# Binder design review: a YlxR family protein

The target was a YlxR family protein from Micrococcaceae.

Target sequence: MGHLMQRTCIGCRAVGYPDHLVRLTVQAEAAGIVVVIDHKRSLGGRGAWLHPTQQCAEKAERRRAFNRAFKAQVEAGEAVQQIKQATQPLGAAHK

Starting minibinder: SRLMRLLRRLIRLIRKVRRGEGTKEELLREVEELFRELVQFYNELGEIPALPEEEVERMPEEARREYERRKRENEIAVRAMEILRGIYEWLKRQ

A model of the two together, with the target as the first chain:
């Protein structure tokens, strides 16, 4: 493979280095494929990369980029929610 | 191969469901177990980059065959998972 160290954010499609991206992977849950955030980059498996911002998470959702990246029907709602919560200012309304 | 064994289990499970063999709960557990093993296989295939056709054609023959094999196995595994999800949803409604 000829693309060392560069990653594309699946939300905004910008190409860059992993310092500013989170790794996503997938796990089975019942008969569904669930996207999880691989904080330590240690889970292996299939990977995708995303800016951990509300903007990029929402773009990825709207554009069905998770399904495209993983080449499967995946459930990304939990991961998107975690990213949105991590980027909210302290004292935001609900959770 | 591991994939062929998983596909044989899928075929047996489909026959079991068609014949009404086993309880709903037993069949749901069998679907979940097989689905988990397919996801493990799918993850072990690793990332399969979307390469331009001209880049694929320039690969050494051995690398090209491996890339194409991984793509095909990914497609088969995903289709098997889709079938299992369909069975799962059907069983849940019974």
């Amino acid at each position: 493979m000829g693309h060392l160290m560069q990653r594309t954010c699946i939300g905004c499609r910008a190409v860059g280095y992993p310092d500013h991206l989170v790794r996503l992977t997938v796990q089975a849950e019942a008969a569904g494929i669930v996207v999880v955030i691989d904080h330590k980059r240690s889970l292996g498996g299939r990977g995708a990369w995303l800016h951990p911002t509300q903007q990029c998470a929402e773009k990825a959702e709207r554009r069905r980029a998770f399904n495209r990246a993983f080449k499967a029907q995946v459930e990304a709602g939990e991961a998107v929610q975690q990213i949105k919560q991590a980027t909210q200012p302290l004292g935001a309304a609900h959770k | 191969s591991r994939l062929m064994r998983l596909l044989r289990r899928l075929i047996r499970l489909i026959r079991k469901v068609r014949r009404g063999e086993g309880t709903k709960e037993e069949l749901l557990r069998e679907v979940e177990e097989l689905f988990r093993e397919l996801v493990q296989f799918y993850n072990e295939l690793g990332e399969i980059p979307a390469l331009p056709e001209e880049e694929v054609e320039r690969m050494p023959e051995e690398a090209r065959r491996e890339y194409e094999r991984r793509k095909r196995e990914n497609e088969i595994a995903v289709r098997a998972m889709e079938i299992l999800r369909g069975i799962y949803e059907w069983l849940k409604r019974q």

All structures and binding effects here were computed, and experiments might show something different.

## Where helices 2 and 4 met the target

The first design combined V31->D and N43->D in helix 2 of the binder. V31 had only grazed target A31, while N43 had hydrogen-bonded to the backbone of target V26 and R46 and rested against G45. Predicted binding fell sharply from that of the starting template, and no reliable complex emerged. Aspartate cannot donate hydrogen bonds as asparagine does, which may have mattered, but either new charge could have been responsible.

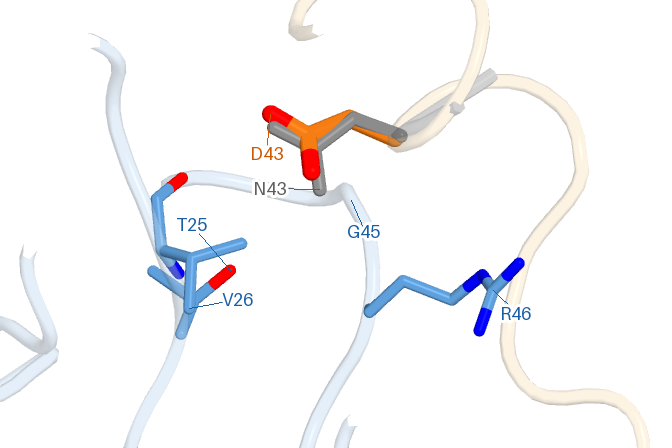
N43->D overlaid on the template's pose near target V26, G45 and R46, with the old side chain gray, the new one orange and target residues blue. Throughout, dashed lines are the polar contacts of just the one model drawn; the discussion ignores those that don't recur across predictions.

Y42->L replaced a binder tyrosine that lay against target R46 and hydrogen-bonded to the F70 backbone, while its own backbone bonded to R46. The mutation was predicted to impair binding severely, leaving the binder's placement uncertain. Leucine has neither the flat ring nor the hydroxyl, so being hydrophobic was apparently not enough here.

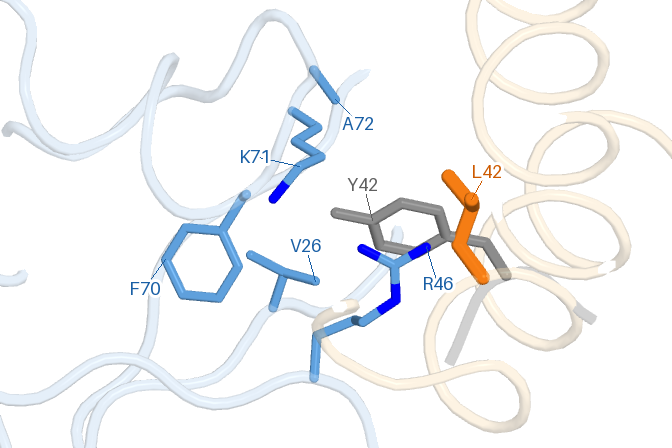
Y42->L overlaid on the template's pose near target V26, R46 and F70.

Next came Y88->K in binder helix 4, where the tyrosine had packed against target A31. It hurt predicted binding badly, and the model found no convincing arrangement. A flexible, charged lysine was likely a poor substitute for a ring covering a small nonpolar residue.

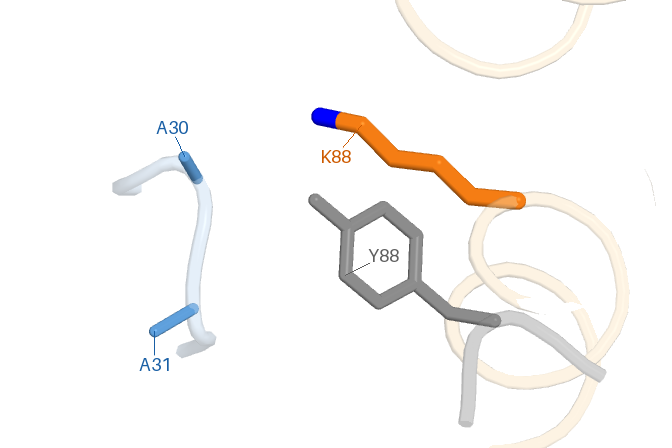
Y88->K beside target A30 and A31.

E32->S and R36->A shortened two binder helix 2 residues that had touched target A30 and A28, respectively. Computed binding was about level with the template, which was kept. S32 still reached A30, while A36 only brushed A28. Neither long, charged side chain seemed essential against these alanines.

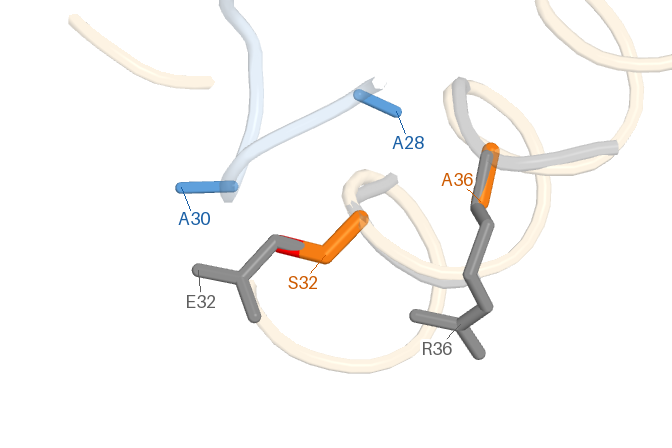
E32->S and R36->A beside target A28 and A30.

## The target's V26 to I33 surface and R46 loop

V39->F and Y42->W enlarged two binder residues a helical turn apart. V39 had packed against target Q27 and A28, and Y42 had engaged R46 and F70. The pair was predicted to improve binding greatly, and this design became the template.

F39 kept the valine's contacts and added target V26 and I33. W42 gave up the hydrogen bond to F70 but packed against V26, R46, F70 and A72, retaining the backbone bond to R46. Elsewhere, binder R36 left A28 and N43 lost its bond to V26. Broader burial of nonpolar surface plausibly outweighed those losses, although this design could not divide the credit between the rings.

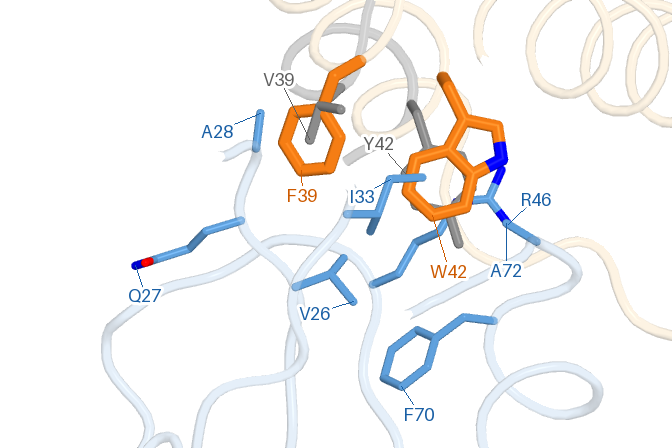
V39->F and Y42->W among target V26, Q27, A28, I33, R46, F70 and A72.

F35->W enlarged a binder ring that had nestled against target A28, A31, G32 and I33. It was predicted to hurt binding heavily, with no dependable docking. Those mostly small residues may have allowed phenylalanine a close fit that left no room for an indole.

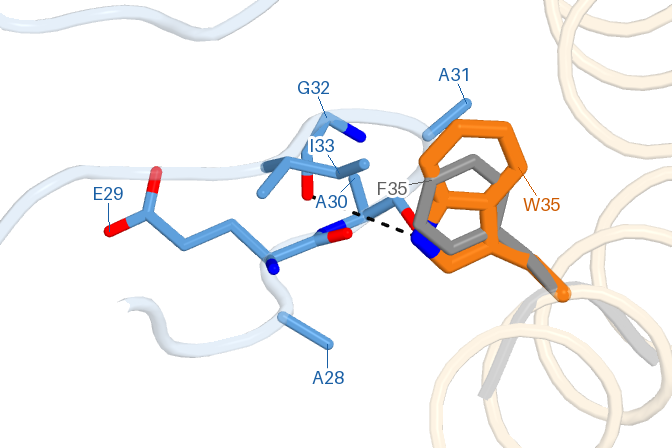
F35->W beside target A28, A31, G32 and I33.

F39->V restored the original valine, alongside N74->D in binder helix 4. F39 had covered target V26, Q27, A28 and I33, and N74 had hydrogen-bonded to R46. Modelled binding went down against the template.

V39 held only A28, while D74 formed a salt bridge with R46. Binder R36 and N43 recovered their earlier contacts and R85 bonded to the target A31 backbone, but binder V78 lost A72 and Y88 lost A30. The new polar contacts apparently did not repay the lost packing, though the effect of N74->D alone remained unknown.

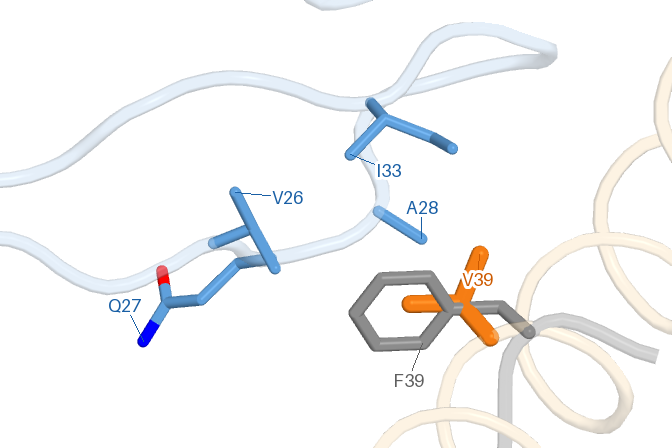
F39->V beside target V26, Q27, A28 and I33.

F39->Y added a hydroxyl to the same ring, and L45->R replaced a helix 2 leucine that had scarcely reached target R46. Together they were expected to weaken binding drastically, and no trustworthy complex was obtained. A hydroxyl on a nonpolar patch and a positive charge near R46 were both plausible liabilities.

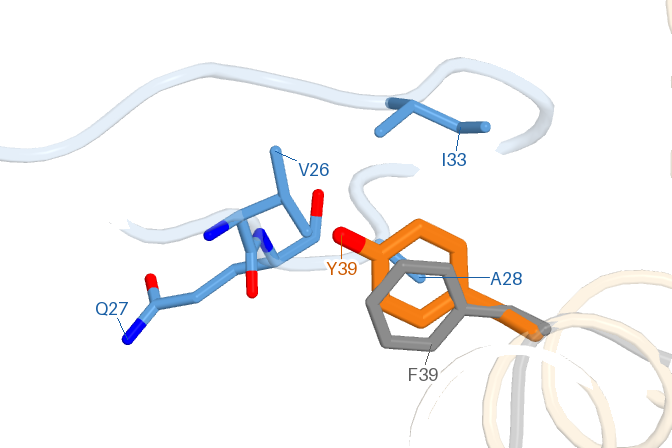
F39->Y overlaid on the template's pose near target V26, Q27, A28 and I33.

Another design paired F39->Y with E32->S, changing the binder's ring over target V26 to I33 and its contact with target A30. This hurt predicted binding greatly, again without a settled placement. Because E32->S had been tolerated in an earlier pair, suspicion fell on the tyrosine, whose hydroxyl may have been crowded or buried without a partner.

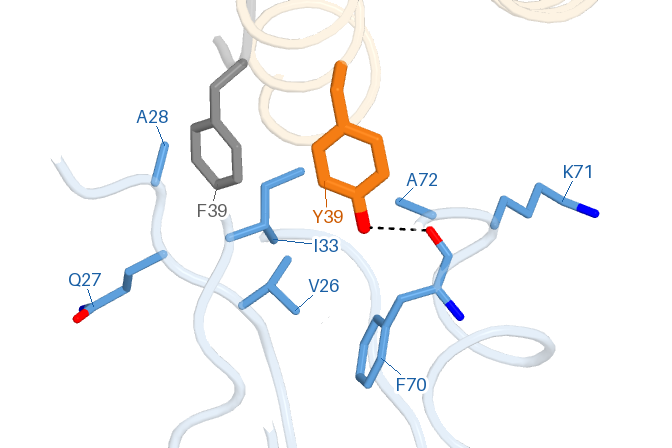
F39->Y beside target V26, Q27, A28, I33 and F70.

F39->L exchanged the ring spanning target V26, Q27, A28 and I33 for a smaller aliphatic group. Predicted binding dropped below the template's. L39 kept all of these partners except V26, and binder W42 lost target A72. This single mutation suggested that phenylalanine's reach mattered, both directly and in seating the neighboring tryptophan.

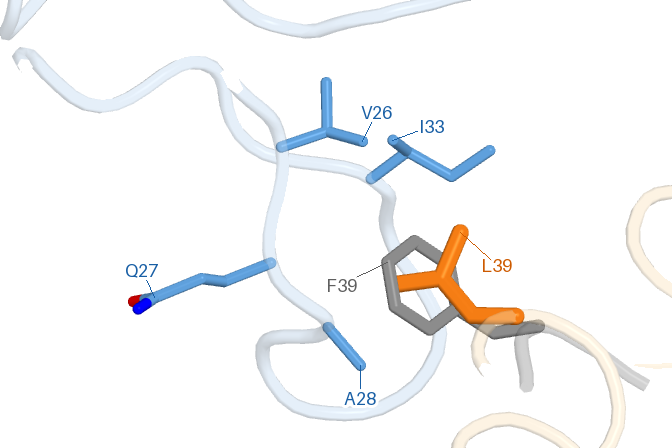
F39->L beside target V26, Q27, A28 and I33.

F39->I put a beta-branched residue in place of the ring on that same target patch. It was predicted to impair binding severely, and the complex could not be modelled with confidence. Isoleucine may have filled the space poorly, but the contacts did not explain why it fared worse than leucine or the valine-bearing design.

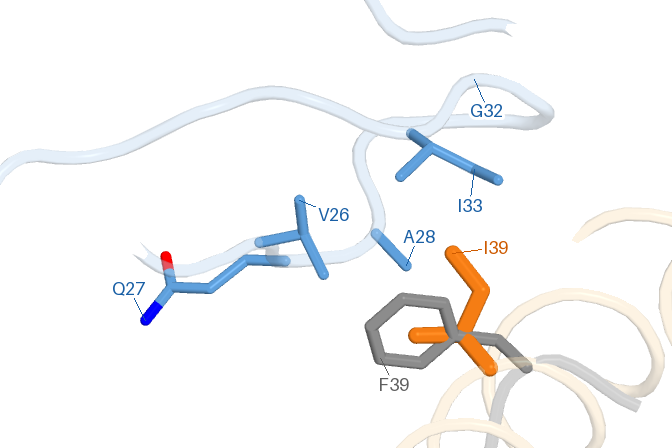
F39->I beside target V26, Q27, A28, G32 and I33.

F39->S removed nearly all of the side chain that had covered target V26, Q27, A28 and I33. It was expected to hurt binding greatly. S39 made only a glancing contact with A28, and binder V78 lost target A72. A small polar residue presumably left the nonpolar patch uncovered.

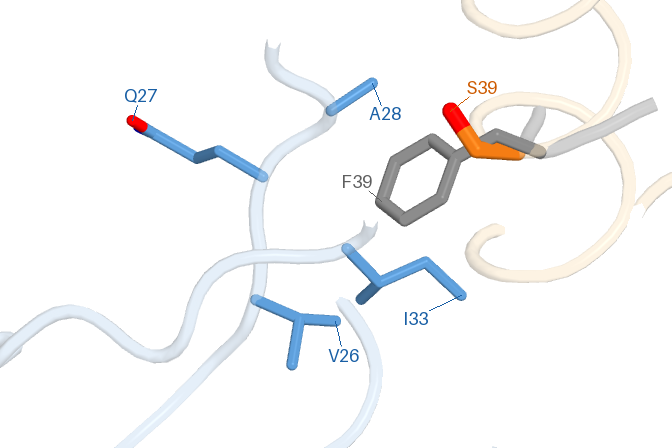
F39->S beside target V26, Q27, A28 and I33.

## Helix 4 and the surface around target R46 and A72

R85->M changed a helix 4 arginine that had formed a salt bridge with target E75 in the starting design but only skimmed A31 in the template. Computed binding stayed essentially flat, and the mutation was not carried forward. M85 packed against target I33, so an added nonpolar contact here seemed to bring little benefit.

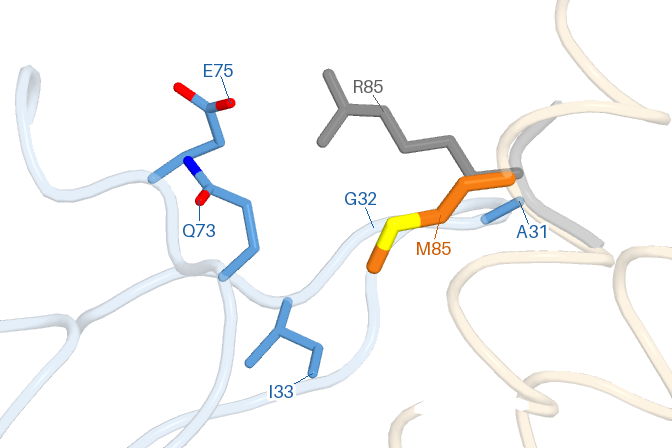
R85->M near target A31, I33 and E75.

F39->I was then combined with N43->Y. In the template, binder F39 covered the target's V26 to I33 patch and N43 hydrogen-bonded to the target R46 backbone. The pair was predicted to damage binding badly, yielding no credible complex. F39->I had done as much alone, so this showed only that tyrosine at 43 did not rescue it.

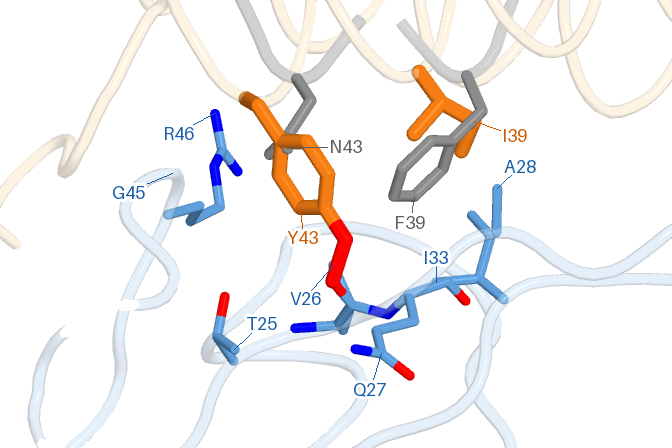
F39->I and N43->Y near target V26, A28, I33, G45 and R46.

W42->D replaced the binder indole lying against target V26, R46, F70 and A72, at a position whose backbone also bonded to R46. It hurt predicted binding severely, and the binder had no well-defined position. Although aspartate could in principle pair with R46, this site appeared to need broad packing more than a complementary charge.

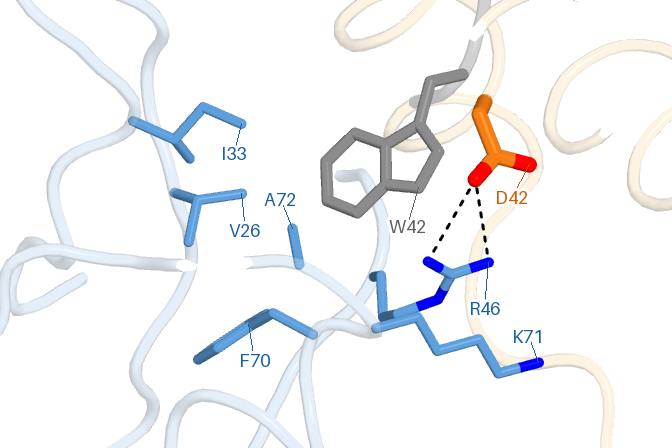
W42->D beside target V26, R46, F70 and A72.

W42->F and Y88->T shrank two binder aromatics, one set among target V26, R46, F70 and A72, the other against A30 and A31. Modelled binding fell far below the template's.

F42 retained A72 and its R46 contacts but lost V26 and F70, while T88 held only A31. Binder E47 gained packing against R46 and N74 bonded to the target K71 backbone, whereas binder E32 lost A30 and F35 lost I33. Thinner coverage at both sites was a likely cause, but neither mutation was tested alone.

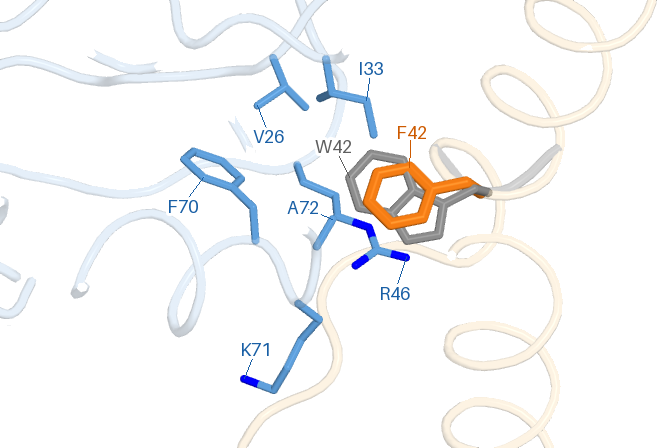
W42->F beside target V26, R46, F70 and A72.

V78->R lengthened a helix 4 residue that had packed against target A72. It was predicted to improve binding, and the design became the template. R78 still packed against A72, and binder W42 lost its contact with target F70. Arginine's aliphatic stem could have stood in for valine, but no new salt bridge or hydrogen bond appeared, and the contacts left the gain unexplained.

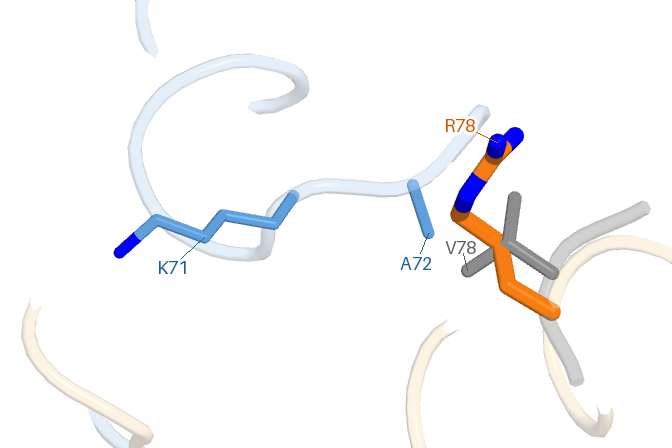
V78->R beside target K71 and A72.

## The assembled interface

The best design carried V39->F, Y42->W and V78->R. Its interface was modelled with confidence, and its predicted binding was far better than that of the starting design.

Final sequence: SRLMRLLRRLIRLIRKVRRGEGTKEELLREVEELFRELFQFWNELGEIPALPEEEVERMPEEARREYERRKRENEIARRAMEILRGIYEWLKRQ

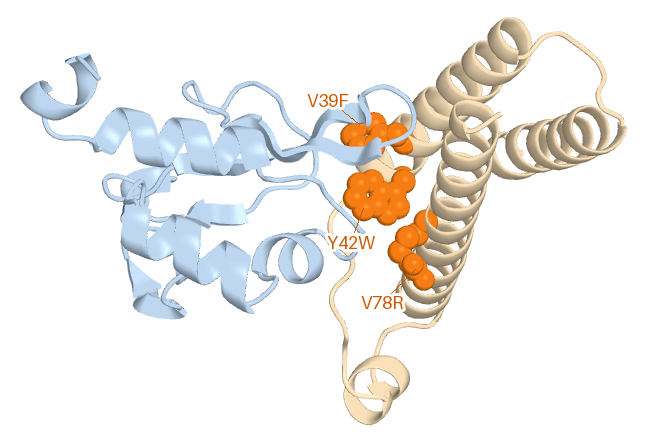
The final complex, with the target pale blue, the binder pale orange and the side chains that differ from the start as orange spheres.

## What this target wants from a binder

The predictions favored a row of well-fitted aromatics on binder helix 2: phenylalanine at 35 against target A28, A31, G32 and I33, phenylalanine at 39 across V26, Q27, A28 and I33, and tryptophan at 42 against V26, R46 and A72. On helix 4, they favored tyrosine at 88 over target A30 and A31, and arginine at 78 against A72.

The best design also retained hydrogen bonds to target R46 from binder N43, N74 and the backbones of W42 and G46, along with M81 packing against target I33, though none of these was tested in isolation. Binder positions 32, 36 and 85 looked the most tolerant of change.

The predictions argued against tryptophan at 35, smaller residues or a likely buried hydroxyl at 39, leucine or aspartate at 42, and lysine at 88. Opposite charges near R46 did not make up for lost packing in the designs tried. What the models favored most was close aromatic coverage of the target's nonpolar surface, with each ring sized to its site.